Antibody Fv design against a Leptospira copper chaperone-like protein

The target was a copper chaperone-like protein from Leptospira, possibly a single domain of it. Its site spanned a helix and the neighbouring loops and strands, mixing leucines with charged side chains. All structures and binding outcomes here came from computation, and none was measured experimentally.

Target sequence: MKEIRLTVEGMTCLHCLKTIESALKEAGFTGKANLENREVVYYGKGTTEELSKVKETILKKGYKPE

Starting Fv: VH: EVQLVESGGGLVQPGGSLRLSCAASGFTATQYMDHWVRQAPGKGLEWVASITARSQIISYADSVKGRFTISADTSKNTAYLQMNSLRAEDTAVYYCARLDFSIEWTDEDVELVLKEYWGQGTLVTVSS VL: DIQMTQSPSSLSASVGDRVTITCRASQSIDDDLAWYQQKPGKAPKLLIYSADTLQSGVPSRFSGSRSGTDFTLTISSLQPEDFATYYCQQYFGSVYTFGQGTKVEIK

A model of the two together, with the target as the first chain:
């Protein structure tokens, strides 16, 4: 299991952190959002398929993953 | 052990400037926001400005935009409020507050956890 | 901008009374609402956050609830130390608006 990091735009509030981490949990990931680093970290294998699912999860909540 | 101390308040004429300081000690949290909240004599609380630990997210109330600037010096563990073009309606006690925050995961959901600390307040009087 | 309409602006009550204070948000703010108590000459004290979560050390006679955009602070049995001014505050987004306050007075 690796720590995989991605930049997420639009993550500027406490509500944003809770929304993103809740969505990750619901999608079956373990992760953390850091407010002012504009960064989401998840633990996984780092496959392309896995990362695409994480990005889609974040995008569906209205935030822009890189 | 945890402490916030405001300083820099005083009497100033309309159109003048003042710089408030909020010195923090005893804090260990890595995610937090510093806030300035003011209270005019006999009136309610008004949020003024906020800044995050690394100063990447800054916000202001509409009533102070363009006149006030919040900043932080992490090496001194101190937040500042630079107040320019002061008006009589800016007369208030100015509090600094620190909001330590985290998201904790439970079996069922995620929860926001807040710890909040306040200074004693510093009086700013804007009078001709 | 999110407006917080707090009511009543003041009330008079006796020790032992059940007291209810309300705040209405001008839009949905999820559960991102806090309640503060302030006594004269002192900084505010956080009582409740996330609409209904009691801060550590706050007596259980305080409770919070939400129905849509309406939020309620309840003091189940008012104590002498509860005579104070109470504020709601929303923290949805990055603008942290307070309600105008409710002064709870003795009789």
């Amino acid at each position: 299991m690796k720590e995989i990091r991605l930049t997420v735009e639009g993550m500027t509030c406490l509500h944003c952190l809770k929304t993103i981490e809740s969505a990750l949990k619901e999608a079956g990931f373990t992760g953390k959002a850091n407010l002012e680093n504009r960064e989401v970290v998840y633990y996984g294998k780092g496959t392309t398929e896995e990362l695409s699912k994480v990005k889609e999860t974040i995008l569906k909540k209205g935030y822009k993953p890189e | 052990e945890v402490q916030l101390v405001e300083s820099g308040g005083g009497l100033v004429q309309p159109g003048g400037s003042l710089r408030l300081s909020c010195a923090a000690s005893g804090f260990t949290a890595t995610q937090y926001m510093d806030h300035w909240v003011r209270q005019a004599p006999g009136k309610g609380l008004e949020w003024v400005a906020s800044i995050t630990a690394r100063s990447q997210i800054i916000s202001y109330a509409d009533s102070v935009k363009g006149r006030f600037t919040i900043s932080a010096d992490t090496s001194k563990n101190t937040a500042y409020l630079q107040m320019n073009s002061l008006r009589a309606e800016d007369t208030a006690v100015y509090y600094c507050a620190r909001l330590d925050f985290s998201i904790e995961w439970t079996d069922e959901d995620v929860e926001l956890v807040l710890k909040e600390y306040w200074g004693q307040g510093t009086l700013v009087t804007v009078s001709s | 901008d999110i407006q917080m309409t707090q009511s009543p602006s003041s009330l008079s009550a006796s020790v032992g009374d059940r007291v209810t204070i309300t705040c209405r948000a001008s839009q949905s703010i999820d559960d991102d609402l806090a309640w503060y108590q302030q006594k004269p000459g002192k900084a505010p004290k956080l009582l409740i956050y996330s609409a209904d979560t009691l801060q550590s050390g706050v007596p259980s006679r305080f409770s919070g609830s939400r129905s849509g955009t309406d939020f309620t602070l309840t003091i189940s049995s008012l104590q002498p130390e509860d005579f104070a001014t109470y504020y709601c505050q929303q923290y949805f987004g990055s603008v942290y608006t307070f309600g105008q306050g409710t002064k709870v007075e003795i009789k």

Numbering runs sequentially along each chain rather than following an antibody scheme. Each step made one or more swaps in the template, the best design up to that point, and was compared with it.

Step 1. For this binder, heavy-chain F101V was predicted to hinder binding greatly. Phe101, in CDR-H3, had rested against the target's Leu14, Leu17 and Leu35. With valine the complex could not be placed reliably, perhaps because so short a side chain left this hydrophobic patch unfilled.

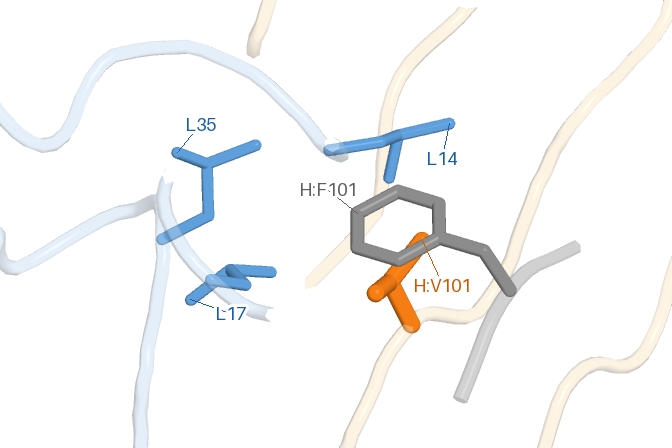
Heavy-chain F101V beside target Leu14, Leu17 and Leu35, with the old side chain gray, the new one orange and target residues blue. Each close-up shows one of several predicted models, with close polar atoms joined by dashes; a bond that most other predictions lack is treated as absent in the text.

Step 2. Had the binder taken on heavy-chain F101L, the predicted result would have been a large loss of binding. Again no trustworthy pose emerged. Leucine is longer than valine and also hydrophobic, which suggested that the target's leucines needed the size or flat face of a ring.

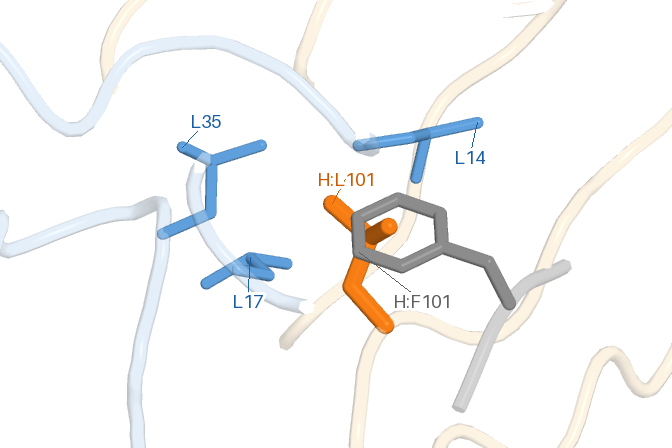
Heavy-chain F101L with target Leu14, Leu17 and Leu35.

Step 3. Here heavy-chain M33P, T52R and W105D were examined. Modelled binding was sharply diminished. Heavy-chain Met33 had touched target Leu14, Thr52 had hydrogen-bonded to target Glu36, and Trp105 had lain across target Glu21, Lys25 and Phe29 to Gly31. The new pose was too uncertain to interpret, and no single swap could be blamed.

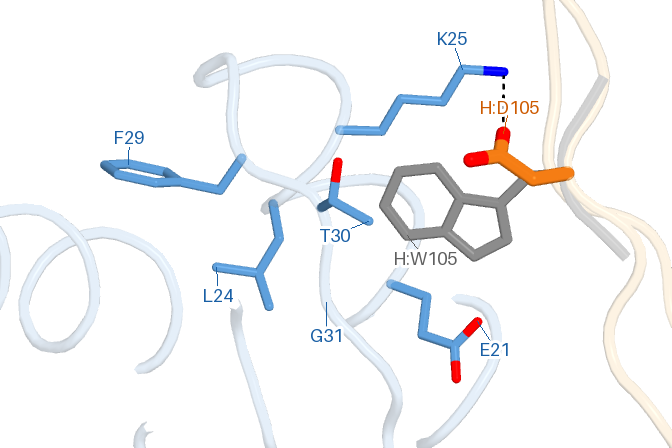
Heavy-chain W105D with target Glu21, Leu24, Lys25 and Phe29 to Gly31.

Step 4. For this binder, light-chain S94T helped predicted binding. Ser94, in CDR-L3, had only grazed the target's Thr12 and Cys13, whereas threonine settled against Thr12. Its added methyl group probably filled a small gap beside that loop. This design became the template.

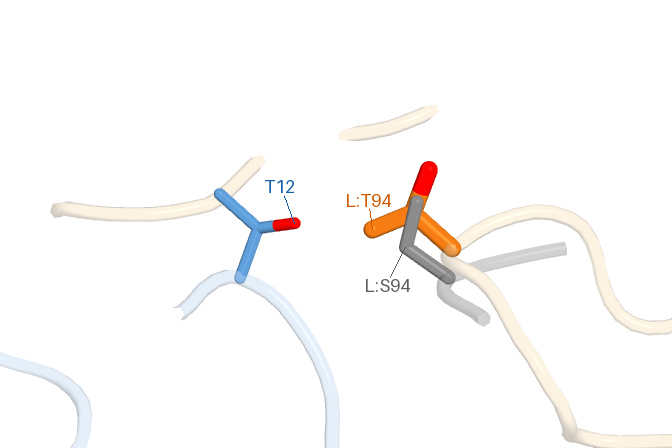
Light-chain S94T with target Thr12.

Step 5. Had the binder taken on heavy-chain Q31S and light-chain Y91F, predicted binding would have fallen steeply. Heavy-chain Gln31 had brushed target Leu17, Asn34 and Leu35, and serine made similarly faint contact with Asn34 and Glu36. Light-chain Phe91 sat closer against target Leu14 than tyrosine had, while heavy-chain Thr52 lost its packing against target Glu36. These modest shifts did not explain the drop.

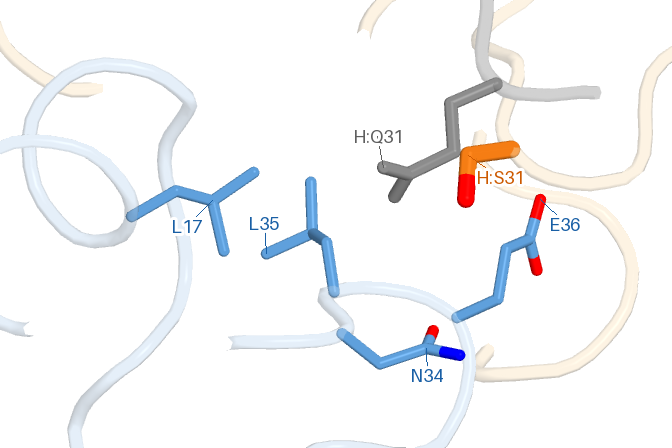
Heavy-chain Q31S with target Leu17, Asn34, Leu35 and Glu36.

Step 6. Here heavy-chain T106I, D109G and E111K, all in CDR-H3, were examined. Computed binding was enhanced. Ile106 kept threonine's backbone hydrogen bond to target Lys25, and Gly109 added its own where aspartate had hardly made contact. Position 111 stayed clear of the target. Elsewhere, heavy-chain Ser55 engaged target Leu35 and Glu36, while Met33 and Thr52 lost contacts. Glycine's flexibility may have helped the loop settle, though no swap was isolated. All three entered the template.

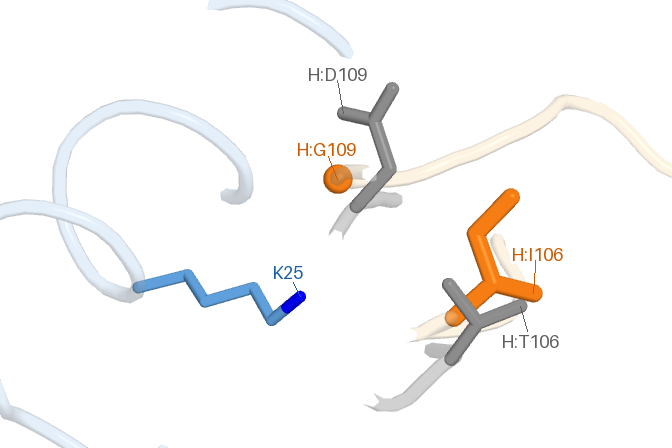
Heavy-chain T106I and D109G with target Lys25.

Step 7. For this binder, heavy-chain I103E and L112F with light-chain T94K hindered predicted binding. Heavy-chain Ile103 had nestled against target Leu17, Lys18 and Glu21. Glutamate instead brought a negative charge near Glu21, and heavy-chain Trp105 lost its hold on that residue. Heavy-chain position 112 remained marginal, and light-chain Lys94 still met target Thr12. Repulsion was a plausible cause, but was not tested alone.

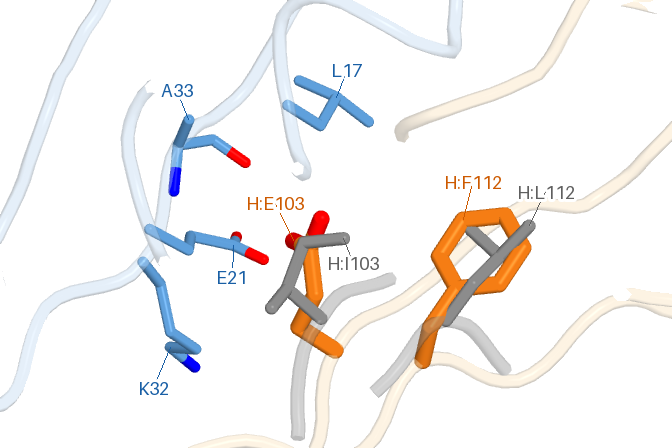
Heavy-chain I103E and L112F with target Leu17, Glu21, Lys32 and Ala33, the old binder overlaid on the new pose.

Step 8. Had the binder taken on heavy-chain A53G and F101Y, predicted binding would have stayed about the same. Gly53 made a backbone hydrogen bond to target Glu36, which alanine had only skimmed. Tyr101 still covered target Leu14 and Leu17, though not Leu35, so keeping a ring seemed to preserve much of the fit. Gains and losses nearby may have cancelled, and the template was unchanged.

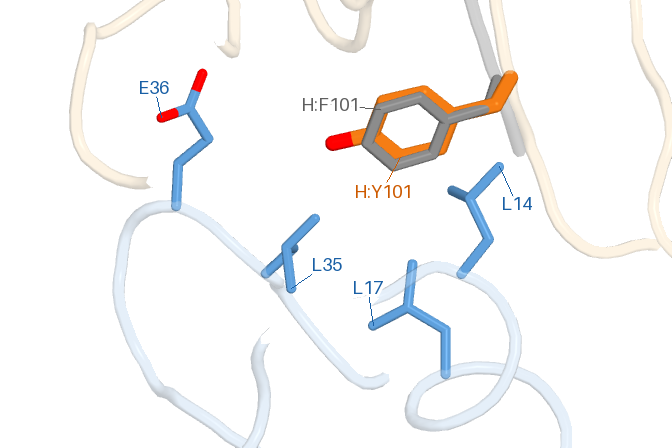
Heavy-chain F101Y with target Leu14, Leu17, Leu35 and Glu36.

Step 9. Here heavy-chain T30E and T52I were examined. Predicted binding was enhanced. Both threonines had made only glancing contact with the target. Glu30, in CDR-H1, formed a salt bridge with target Lys32, and Ile52, in CDR-H2, laid its larger nonpolar side chain against target Leu35 and Glu36. Light-chain Asp30 also gained a salt bridge with target Lys18. Either swap could have contributed, and both joined the template.

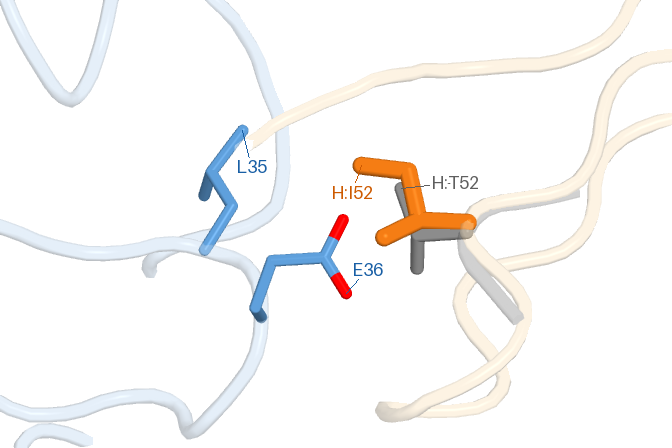
Heavy-chain T52I with target Leu35 and Glu36.

Step 10. For this binder, heavy-chain W105R with light-chain D31S and G93A severely hindered modelled binding. Of tryptophan's broad footprint, arginine retained only target Lys25. Light-chain Ser31 gave up aspartate's salt bridge with target Lys18, and Ala93 lost glycine's faint contact with target Cys13. Losing both ring packing and a charge pair probably mattered.

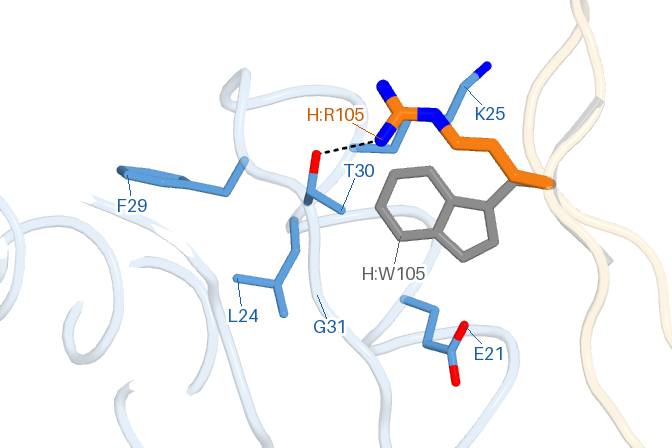
Heavy-chain W105R with target Glu21, Leu24, Lys25 and Phe29 to Gly31.

Step 11. Had the binder taken on heavy-chain F101R and G109A with light-chain D31L, a large loss of binding would have been expected. No dependable pose was found. The swaps put a charge where phenylalanine had met the target's leucines, added a methyl group near target Lys25 and removed a partner of target Lys18. Their effects could not be separated.

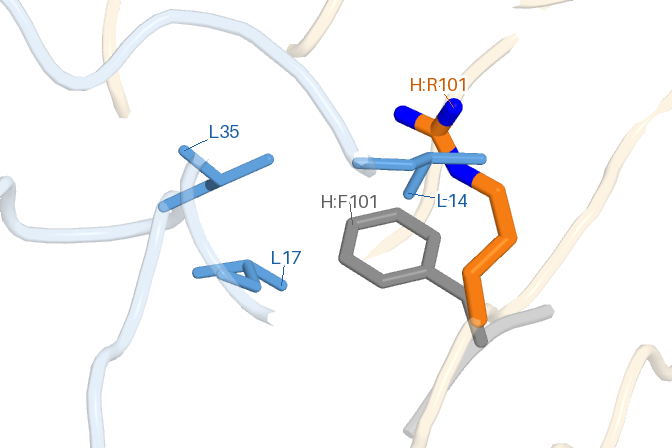
Heavy-chain F101R with target Leu14, Leu17 and Leu35, the variant overlaid on the earlier design's pose.

Step 12. Here heavy-chain E30S and Y32S were examined. Computed binding was essentially unaffected. Ser30 lost the salt bridge with target Lys32, while Ser32 kept tyrosine's hydrogen bond to target Glu36, which used the binder's backbone. The salt bridge thus looked dispensable, hinting that Ile52 had mattered more in step 9. The template was retained.

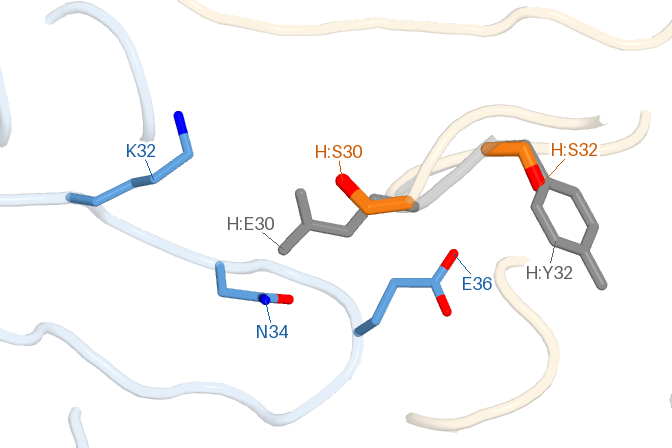
Heavy-chain E30S and Y32S with target Lys32, Asn34 and Glu36.

Step 13. For this binder, heavy-chain G109Q with light-chain D32W strongly hindered predicted binding. Light-chain Asp32 had hydrogen-bonded to target His15 and paired with Lys18. Tryptophan lay against both and Leu14, but without those polar bonds. Heavy-chain Gln109 lost glycine's slight contact with target Lys25, and Trp105 and Ile106 also shed contacts. Lost charge pairing, a disturbed CDR-H3 or both may have been responsible.

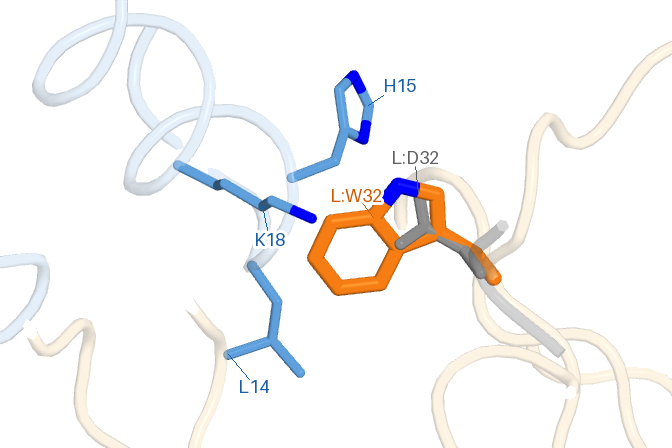
Light-chain D32W with target Leu14, His15 and Lys18.

Step 14. Had the binder taken on heavy-chain F101V in this later template, predicted binding would again have dropped heavily. This time the contacts could be read: valine reached target Leu14 but lost Leu17 and Leu35. That supported the inference that the patch needed a larger side chain.

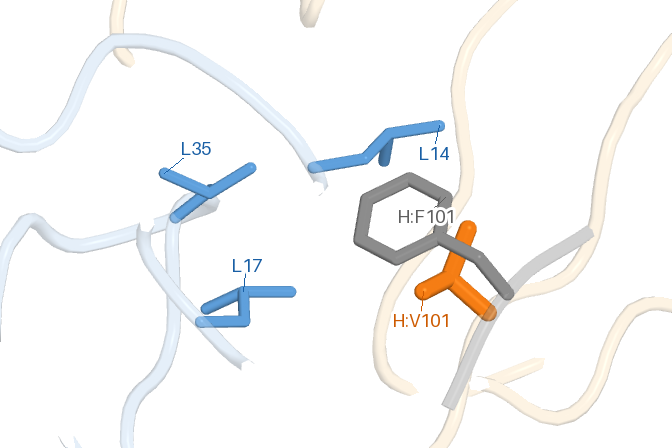
Heavy-chain F101V with target Leu14, Leu17 and Leu35.

Step 15. Here heavy-chain W105R was examined alone. Modelled binding was diminished. Arginine hydrogen-bonded to the backbone of target Phe29, but lost tryptophan's bond to Glu21 and most of its packing, and placed a positive charge beside Lys25. The loss was smaller than in step 10, suggesting that the light-chain swaps there had added to the cost.

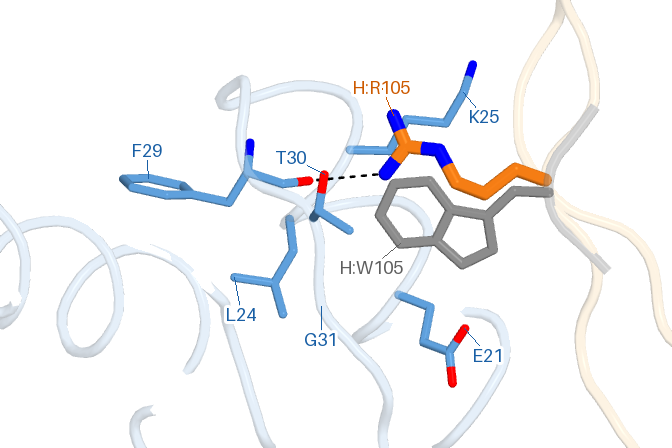
Heavy-chain W105R with target Glu21, Leu24, Lys25 and Phe29 to Gly31.

The best design was the template from step 9, carrying heavy-chain T30E, T52I, T106I, D109G and E111K with light-chain S94T. It was predicted to bind far better than the start, with a confidently modelled interface.

Final Fv: VH: EVQLVESGGGLVQPGGSLRLSCAASGFTAEQYMDHWVRQAPGKGLEWVASIIARSQIISYADSVKGRFTISADTSKNTAYLQMNSLRAEDTAVYYCARLDFSIEWIDEGVKLVLKEYWGQGTLVTVSS VL: DIQMTQSPSSLSASVGDRVTITCRASQSIDDDLAWYQQKPGKAPKLLIYSADTLQSGVPSRFSGSRSGTDFTLTISSLQPEDFATYYCQQYFGTVYTFGQGTKVEIK

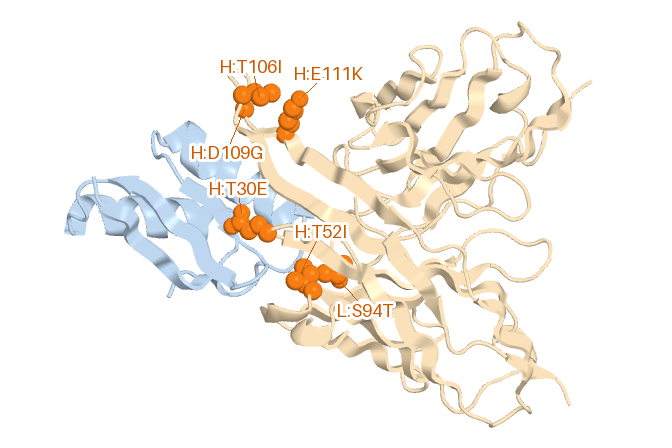
The final complex, with the target pale blue, the binder pale orange and side chains differing from the start as orange spheres.

Overall, the predictions favored an aromatic ring at heavy-chain 101 over the target's Leu14, Leu17 and Leu35, tryptophan at heavy-chain 105 between target Glu21 and Gly31, and threonine at light-chain 94 against target Thr12. On evidence from combined swaps, they also favored isoleucine at heavy-chain 52 and 103, glycine at heavy-chain 109, and light-chain aspartates facing target His15 and Lys18. They weighed against smaller aliphatic side chains at heavy-chain 101, arginine at heavy-chain 105 and, less certainly, an acid beside target Glu21 or removal of the aspartates paired with target Lys18.